User: The target is a DUF3757 domain-containing protein from Pseudomonas.

Target sequence: MTMEIKKVSAGIIAMLAVVGNAYATTMTCPAVASISQTKEGSGYAYVASAPDAKRWVGENPMAADDDLKKVHFKMASIQKEFVACDYEGKDDAAVRMSLKVMAKPVGKAWTGSICKNVSESVCTFE

Starting nanobody, numbered sequentially along the chain: QVQLVESGGGLVQTGDSLRLSCAASGRTFSLYLMGWFRQAPGKERELVAAISVRGGRTYYADFAKGRFTISRDNAKNMLYLRMSSLKPEDTAVYYCAAVEEFPSKLVAENFDYWGQGTQVTVSS

Co-folded model of the target and the binder:
Amino acid sequence: MTMEIKKVSAGIIAMLAVVGNAYATTMTCPAVASISQTKEGSGYAYVASAPDAKRWVGENPMAADDDLKKVHFKMASIQKEFVACDYEGKDDAAVRMSLKVMAKPVGKAWTGSICKNVSESVCTFE
Amino acid sequence: QVQLVESGGGLVQTGDSLRLSCAASGRTFSLYLMGWFRQAPGKERELVAAISVRGGRTYYADFAKGRFTISRDNAKNMLYLRMSSLKPEDTAVYYCAAVEEFPSKLVAENFDYWGQGTQVTVSS
């Protein structure tokens, strides 16, 4: 029990941090490489992991199978009850991901509730 | 803000073709994802077809596939719906709709701008 607790405690501490987390969780939109797709009707559904066992979700019934190879981050938008992340590319490729959270912008890259940048890592929120 | 005005509705017979038009004015038309919706009496407004901002991608409801064609002319600020092989069940008010940001679902509550609608009546 004690030896298992030390090595499993590293994993358990991570699970306890999820349950009893005292950290402020600074977030960004998911990187394109972290977005998974699943065929959904005539298009695709999109998922990415978020902190606290939450998930970014989106879908596009006009999406093609290779759209994630074509899109780049465009902007983050903070709304009253969710954050939206927009990705656009050539050939009308477009992905919108949303996370249902109440968030505030962090850092100077925001103009009000909008952050347009080439990198999602600049558009931080908590 | 964009203003949308539909035209081209009317009374036609089963099997006829009809082309609906939607003229856009105000803000830049090419910023909008566009859709056609329809509403029959006693039914909810339902998507007919949608088209991406540059016109390279289209989506059709199952009832519209093979019979209806959505298109746009961004130079003229026009959206079109060509309907062929019309059936009595296509009788409805047809609405042009626009949204500036890509919606997570192509449903009526995610479109921000609407025209007044144009009536299409298909007699047997």
């Amino acid at each position: 029990m004690t030896m298992e607790i030390k090595k499993v405690s590293a994993g358990i501490i991570a699970m306890l941090a999820v349950v009893g987390n005292a950290y402020a969780t600074t977030m960004t939109c998911p990187a394109v490489a972290s977005i998974s797709q699943t065929k959904e009707g005539s298009g695709y559904a999109y998922v990415a992991s978020a902190p606290d066992a939450k998930r970014w979700v989106g879908e596009n019934p006009m999406a093609a199978d290779d759209d994630l190879k074509k899109v780049h981050f465009k902007m983050a938008s903070i709304q009253k009850e969710f954050v939206a992340c927009d990705y656009e590319g050539k050939d009308d490729a477009a992905v919108r991901m949303s996370l249902k959270v109440m968030a505030k912008p962090v850092g100077k890259a925001w103009t009000g509730s909008i952050c347009k940048n080439v990198s999602e890592s600049v558009c931080t929120f908590e | 803000q964009v203003q949308l005005v539909e035209s081209g509705g009317g009374l036609v017979q089963t099997g006829d073709s009809l082309r609906l038009s939607c003229a856009a004015s105000g803000r830049t038309f090419s910023l909008y994802l566009m859709g056609w919706f329809r509403q029959a009496p006693g039914k909810e407004r339902e998507l007919v077809a949608a088209i991406s901002v540059r016109g390279g991608r289209t989506y059709y409801a199952d009832f519209a596939k093979g019979r209806f064609t959505i298109s746009r002319d961004n130079a003229k600020n026009m959206l079109y719906l060509r309907m062929s092989s019309l059936k009595p069940e296509d009788t409805a008010v047809y609405y042009c709709a626009a949204v500036e940001e890509f919606p997570s679902k192509l449903v009526a509550e995610n479109f921000d701008y609407w025209g007044q609608g144009t009536q299409v009546t298909v007699s047997s």

All structures here are computed rather than measured, as is every verdict on whether binding rises, falls or holds.

Assess whether I51L with E101D damages predicted binding to the target.

Model: It does; predicted binding suffers badly. In the starting nanobody, our first template, Ile51 in CDR2 only grazes the target's Met62, while Glu101 in CDR3 lies against the target's Arg96. The shorter aspartate may not reach that arginine, but the mutant has no reliable pose, and neither substitution can be blamed alone.

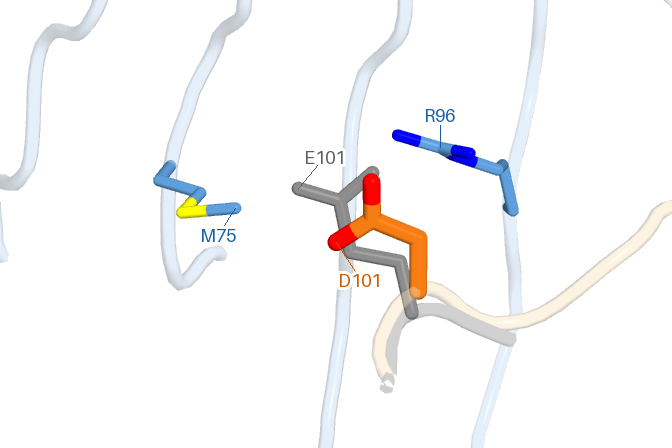
E101D near the target's Met75 and Arg96, overlaid on the earlier pose, with the old side chain gray, the new one orange and target residues blue. In every panel, a dashed line is a polar contact in that particular model; only those that persist from model to model count as bonds in the text.

User: If the template acquires G55F and R57Y, which direction would modelled binding move?

Model: Sharply downward, most likely. Both sit in CDR2. Gly55 makes a backbone hydrogen bond to the target's Asp92. Arg57 forms a salt bridge with the target's Asp67 and hydrogen-bonds to the backbone of its Met62 and Asp91. Tyrosine lacks the charge that suits this acidic patch, and phenylalanine may crowd the loop, though no dependable pose emerges to check either idea.

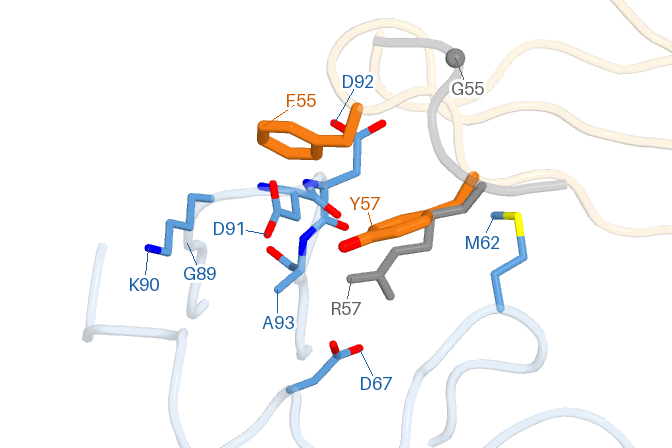
G55F and R57Y overlaid on the earlier pose, near the target's Met62, Asp67, Asp91 and Asp92.

User: True or false: compared with the template, F102L changes computed binding very little.

Model: False; predicted binding improves greatly. Phe102 in CDR3 rests on the target's Asn60. Leucine keeps that contact and adds the target's Ala94, Val95 and Arg96, suggesting that a smaller, flexible hydrophobic side chain settles better here in this pose. This mutant becomes the template.

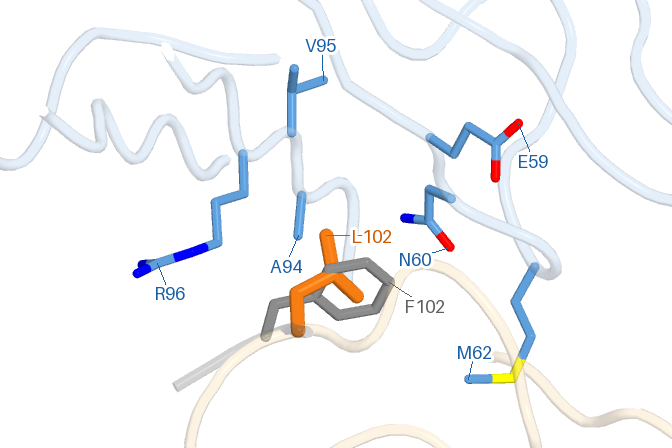
F102L beside the target's Asn60, Ala94, Val95 and Arg96.

User: Is the mutant with L33V and S52L worth synthesizing if I want a design predicted to bind more tightly?

Model: No, it is predicted to bind far worse. Leu33 in CDR1 touches the target's Met62, whereas valine finds no consistent partner. Ser52 in CDR2 hydrogen-bonds to the target's Asp92; leucine cannot, and lies against Met62 instead. The nanobody shifts, gaining some CDR1 contacts while its Arg54 loses Asp92. Weaker anchoring on that aspartate is a plausible cause, though the substitutions are not separated here.

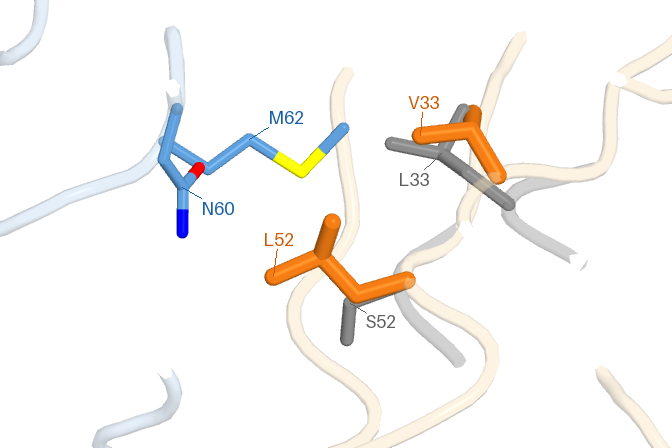
L33V and S52L near the target's Asn60 and Met62, with the old binder overlaid on the new pose.

User: What's the binding outcome of G55F alone?

Model: A large predicted reduction. Gly55 offers its backbone to the target's Asp92, and with phenylalanine there the complex has no trustworthy pose. This CDR2 turn probably needs glycine's small size or backbone freedom.

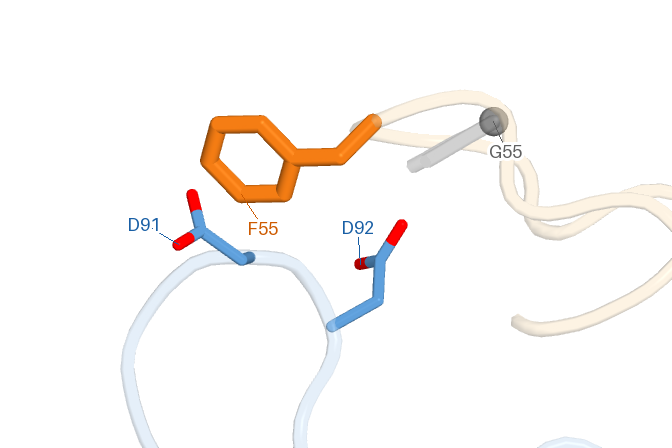
G55F beside the target's Asp91 and Asp92.

User: Assess whether L102I is expected to damage binding.

Model: It is; modelled binding falls steeply. Isoleucine keeps the CDR3 contacts with the target's Asn60 and Ala94 but loses Val95 and Arg96. It is as hydrophobic as leucine, so shape is the likelier issue: branching next to the backbone may fit poorly here.

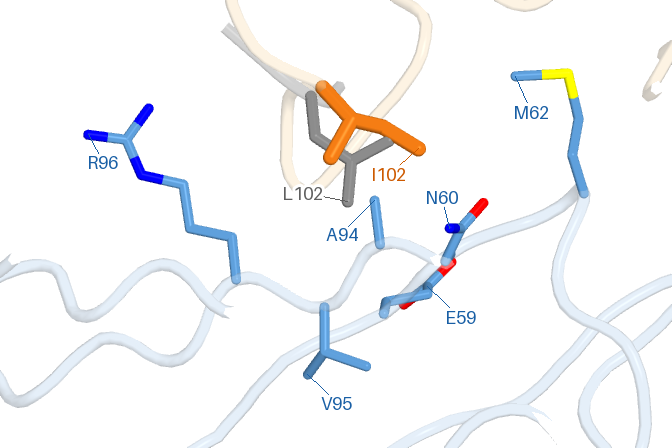
L102I with the target's Asn60, Ala94, Val95 and Arg96.

User: Suppose the template acquires Y59E and S104M. Which way would predicted binding move?

Model: Upward, most likely. In CDR2, the binder's Tyr59 contacts the target's Ser42 and Met62, and glutamate keeps only Met62. In CDR3, Ser104 just brushes the target's Glu59 and Pro61. Methionine lies against both, extends to the target's Glu40, Gly43 and Tyr44, and adds a backbone hydrogen bond to its Glu59.

Elsewhere, the binder's Leu31 gains a backbone hydrogen bond to the target's Arg96, and its Arg54 gains a salt bridge to the target's Glu88, while a few Met62 and Asp92 contacts lapse. Methionine's reach looks useful, but the pair shares the credit, and both enter the template.

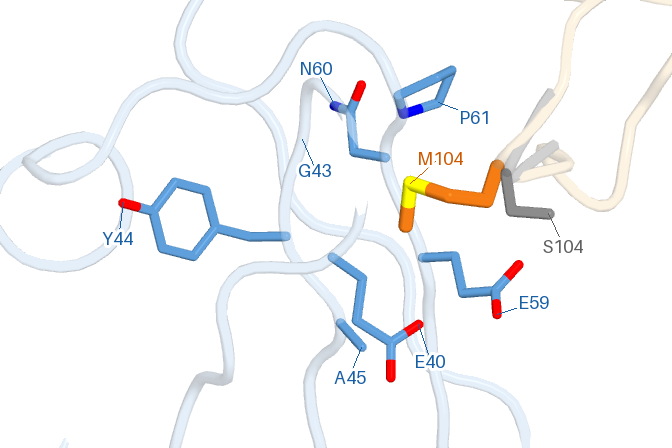
S104M near the target's Glu40, Gly43, Tyr44, Glu59 and Pro61, with the old binder overlaid on the new pose.

User: True or false: R54Y changes modelled binding very little.

Model: False; predicted binding deteriorates severely. Arg54 in CDR2 pairs with the target's Glu88, lies against its Asp92 and hydrogen-bonds to the backbone of its Gly89 and Ala93. Tyrosine engages only Asp92, and the binder's Leu31 and Glu100 lose their backbone bonds to the target's Arg96. This acidic spot appears to need a positive charge.

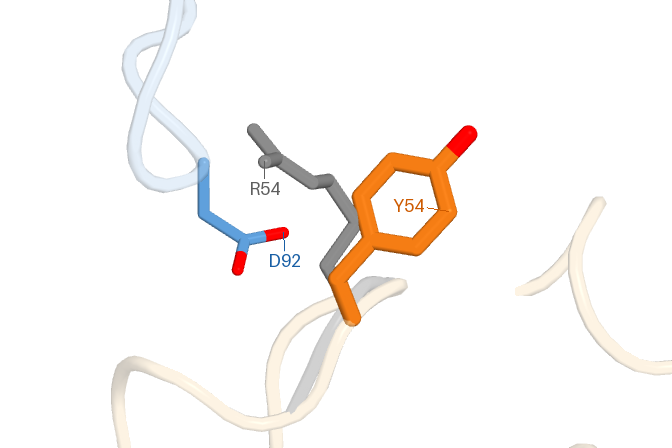
R54Y beside the target's Asp92, with the old binder overlaid on the new pose.

User: Is L33V by itself worth synthesizing if my goal is higher predicted affinity?

Model: No, it is expected to bind much more weakly. Leu33 in CDR1 now only skims the target's Pro61 and Met62, and valine makes no lasting contact. So small a direct loss hardly explains the drop. Leucine may support the neighboring loops, since the binder's Leu31, Arg54 and Met104 all give up contacts.

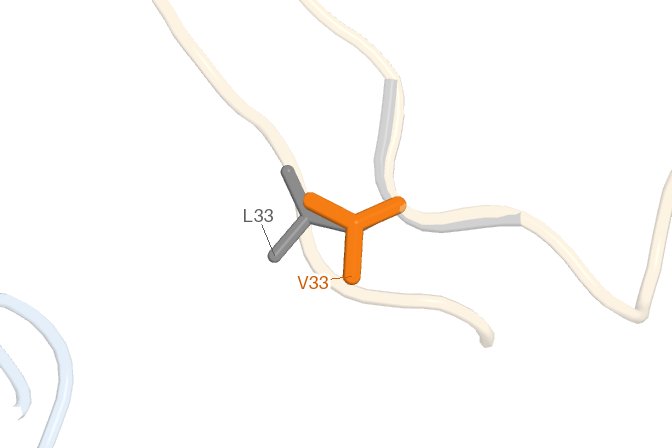
L33V, with the old binder overlaid on the new pose and no target residue near enough to draw.

User: What's the binding outcome of M104A?

Model: A large computed reduction. Alanine at this CDR3 position merely grazes the target's Glu59 and Pro61, giving up methionine's backbone hydrogen bond and its reach to the target's Glu40, Gly43 and Tyr44. The links from the binder's Leu31 to Arg96 and from its Arg54 to Glu88 also vanish. Y59E is still present, so this isolates the value of the methionine side chain.

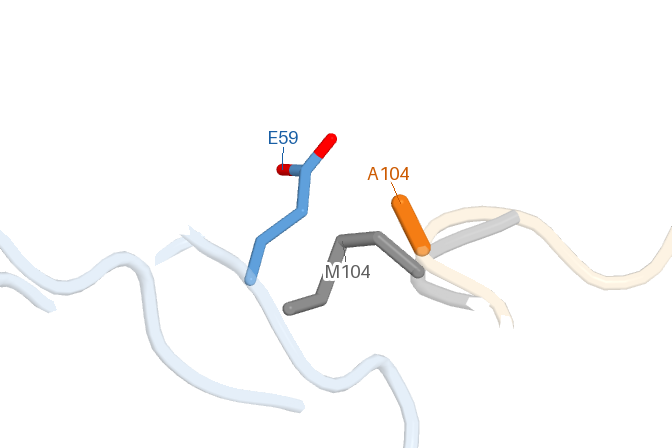
M104A beside the target's Glu59, with the old binder overlaid on the new pose.

User: Assess whether the reversion L102F damages computed binding.

Model: It doesn't; predicted binding is about the same, and the template keeps leucine. In the current pose, Leu102 contacts the target's Asn60 and Pro61, while phenylalanine leans on its Arg96 instead. The binder's Arg54 also gains a salt bridge to the target's Asp92. Leucine's earlier advantage seems to depend on the surrounding sequence and pose.

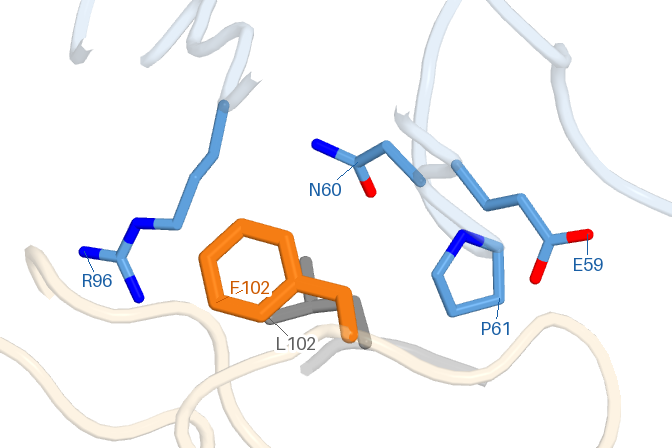
L102F among the target's Glu59, Asn60, Pro61 and Arg96.

User: If the template acquires L31N and I51P, where is binding expected to go?

Model: Far downward, most likely. Asn31 in CDR1 preserves leucine's backbone hydrogen bond to the target's Arg96, and Pro51 in CDR2 brushes the target's Met62 as isoleucine does. The visible loss is indirect: the binder's Leu102 leaves the target's Asn60 and Pro61. Proline may distort the strand entering CDR2, but the contacts do not show which substitution is responsible.

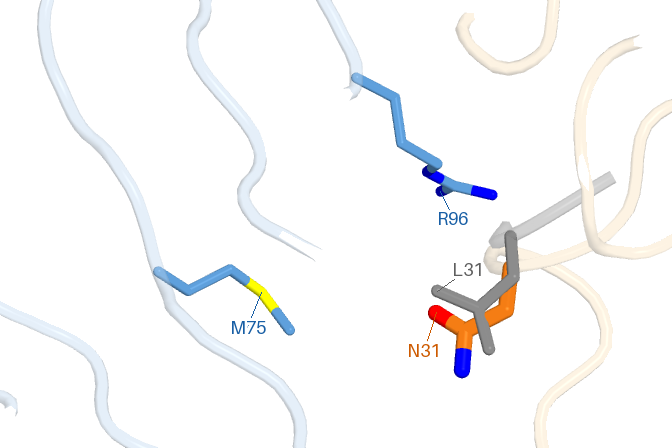
L31N near the target's Met75 and Arg96.

User: True or false: M104H leaves predicted binding nearly unchanged.

Model: False; modelled binding deteriorates. Like serine and alanine, histidine makes only glancing contact with the target's Glu59 and Pro61, and methionine's wider contacts and backbone hydrogen bond disappear. Bulk alone seems insufficient: a rigid polar ring probably cannot follow this surface as a flexible nonpolar chain can.

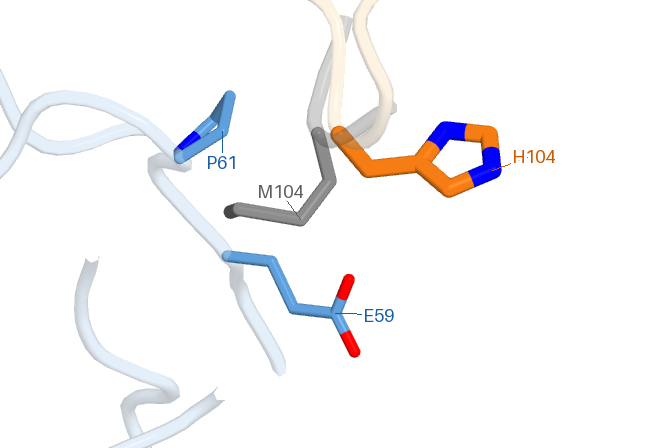
M104H near the target's Glu59 and Pro61, with the old binder overlaid on the new pose.

User: Going by predicted affinity, is the R54W mutant worth synthesizing?

Model: No, it is expected to bind far worse. Tryptophan lies against the target's Asp86, Glu88 and Ala94 and hydrogen-bonds to Glu88, but cannot replace arginine's salt bridge. Its CDR2 neighbors Ser52 and Gly56 also lose their hydrogen bonds to the target's Asp92. As with tyrosine, aromatic contact seems a poor trade for charge.

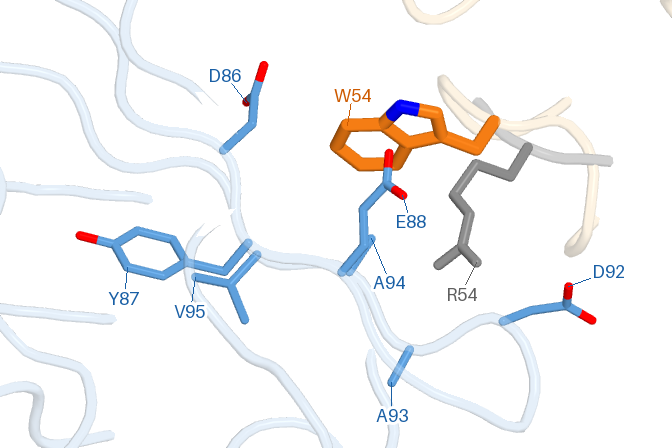
R54W among the target's Asp86, Glu88, Asp92 and Ala94.

User: What's the binding outcome of L33V with G56P?

Model: A large predicted reduction. Val33 in CDR1 just grazes the target's Met62. In CDR2, Gly56 makes a backbone hydrogen bond to the target's Asp92; proline, which has no amide hydrogen, only presses against Asp91 and Asp92. The pose shifts, and other CDR2 residues gain Asp92 contacts, but the links to the target's Glu88 from Arg54 and to its Arg96 from Leu31 break. L33V is already costly alone in the predictions, so proline's share is uncertain.

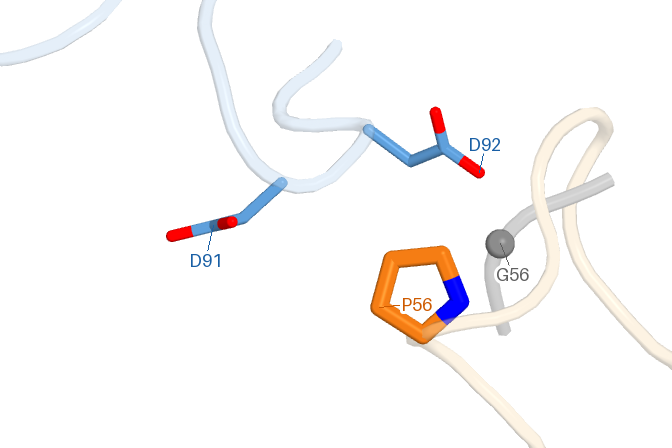
G56P beside the target's Asp91 and Asp92.

User: Which design comes out best, and what does this target want from a binder?

Model: The best carries Y59E, F102L and S104M. It has a confidently modelled interface and is predicted to bind far better than the starting nanobody.

Final sequence: QVQLVESGGGLVQTGDSLRLSCAASGRTFSLYLMGWFRQAPGKERELVAAISVRGGRTEYADFAKGRFTISRDNAKNMLYLRMSSLKPEDTAVYYCAAVEELPMKLVAENFDYWGQGTQVTVSS

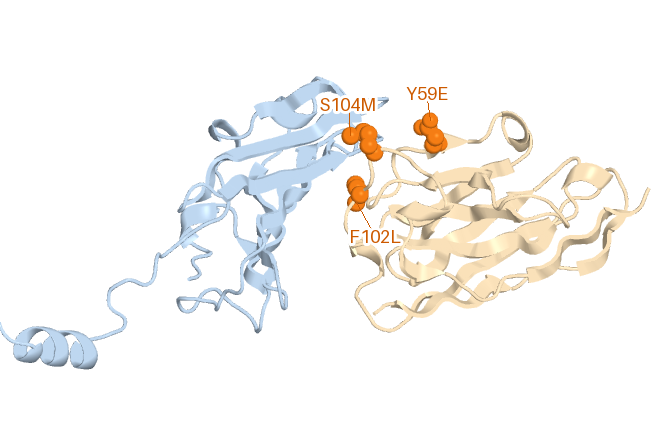
The whole final complex, with the target pale blue, the binder pale orange and the side chains that differ from the start as orange spheres.

The predictions favor a CDR2 that meets the target's acidic residues with positive charge and hydrogen bonds: Arg54 for Glu88, Arg57 for Asp67, and Ser52 and Gly56 for Asp92, with glycine kept at 55.

In CDR3, they favor hydrophobic side chains around the target's Pro61: a long, flexible methionine at 104, Leu106, and leucine at 102, where phenylalanine does about as well in the final context. The binder's Leu31 and Glu100 hold the target's Arg96 through backbone hydrogen bonds, and Leu33 is worth keeping despite its slight contact.

They argue against aromatic residues at 54 or 55, valine at 33, isoleucine at 102, and alanine or histidine at 104. Substitutions at 31, 51, 52, 56, 57 and 101 fare poorly only as members of pairs, so their individual costs remain unknown.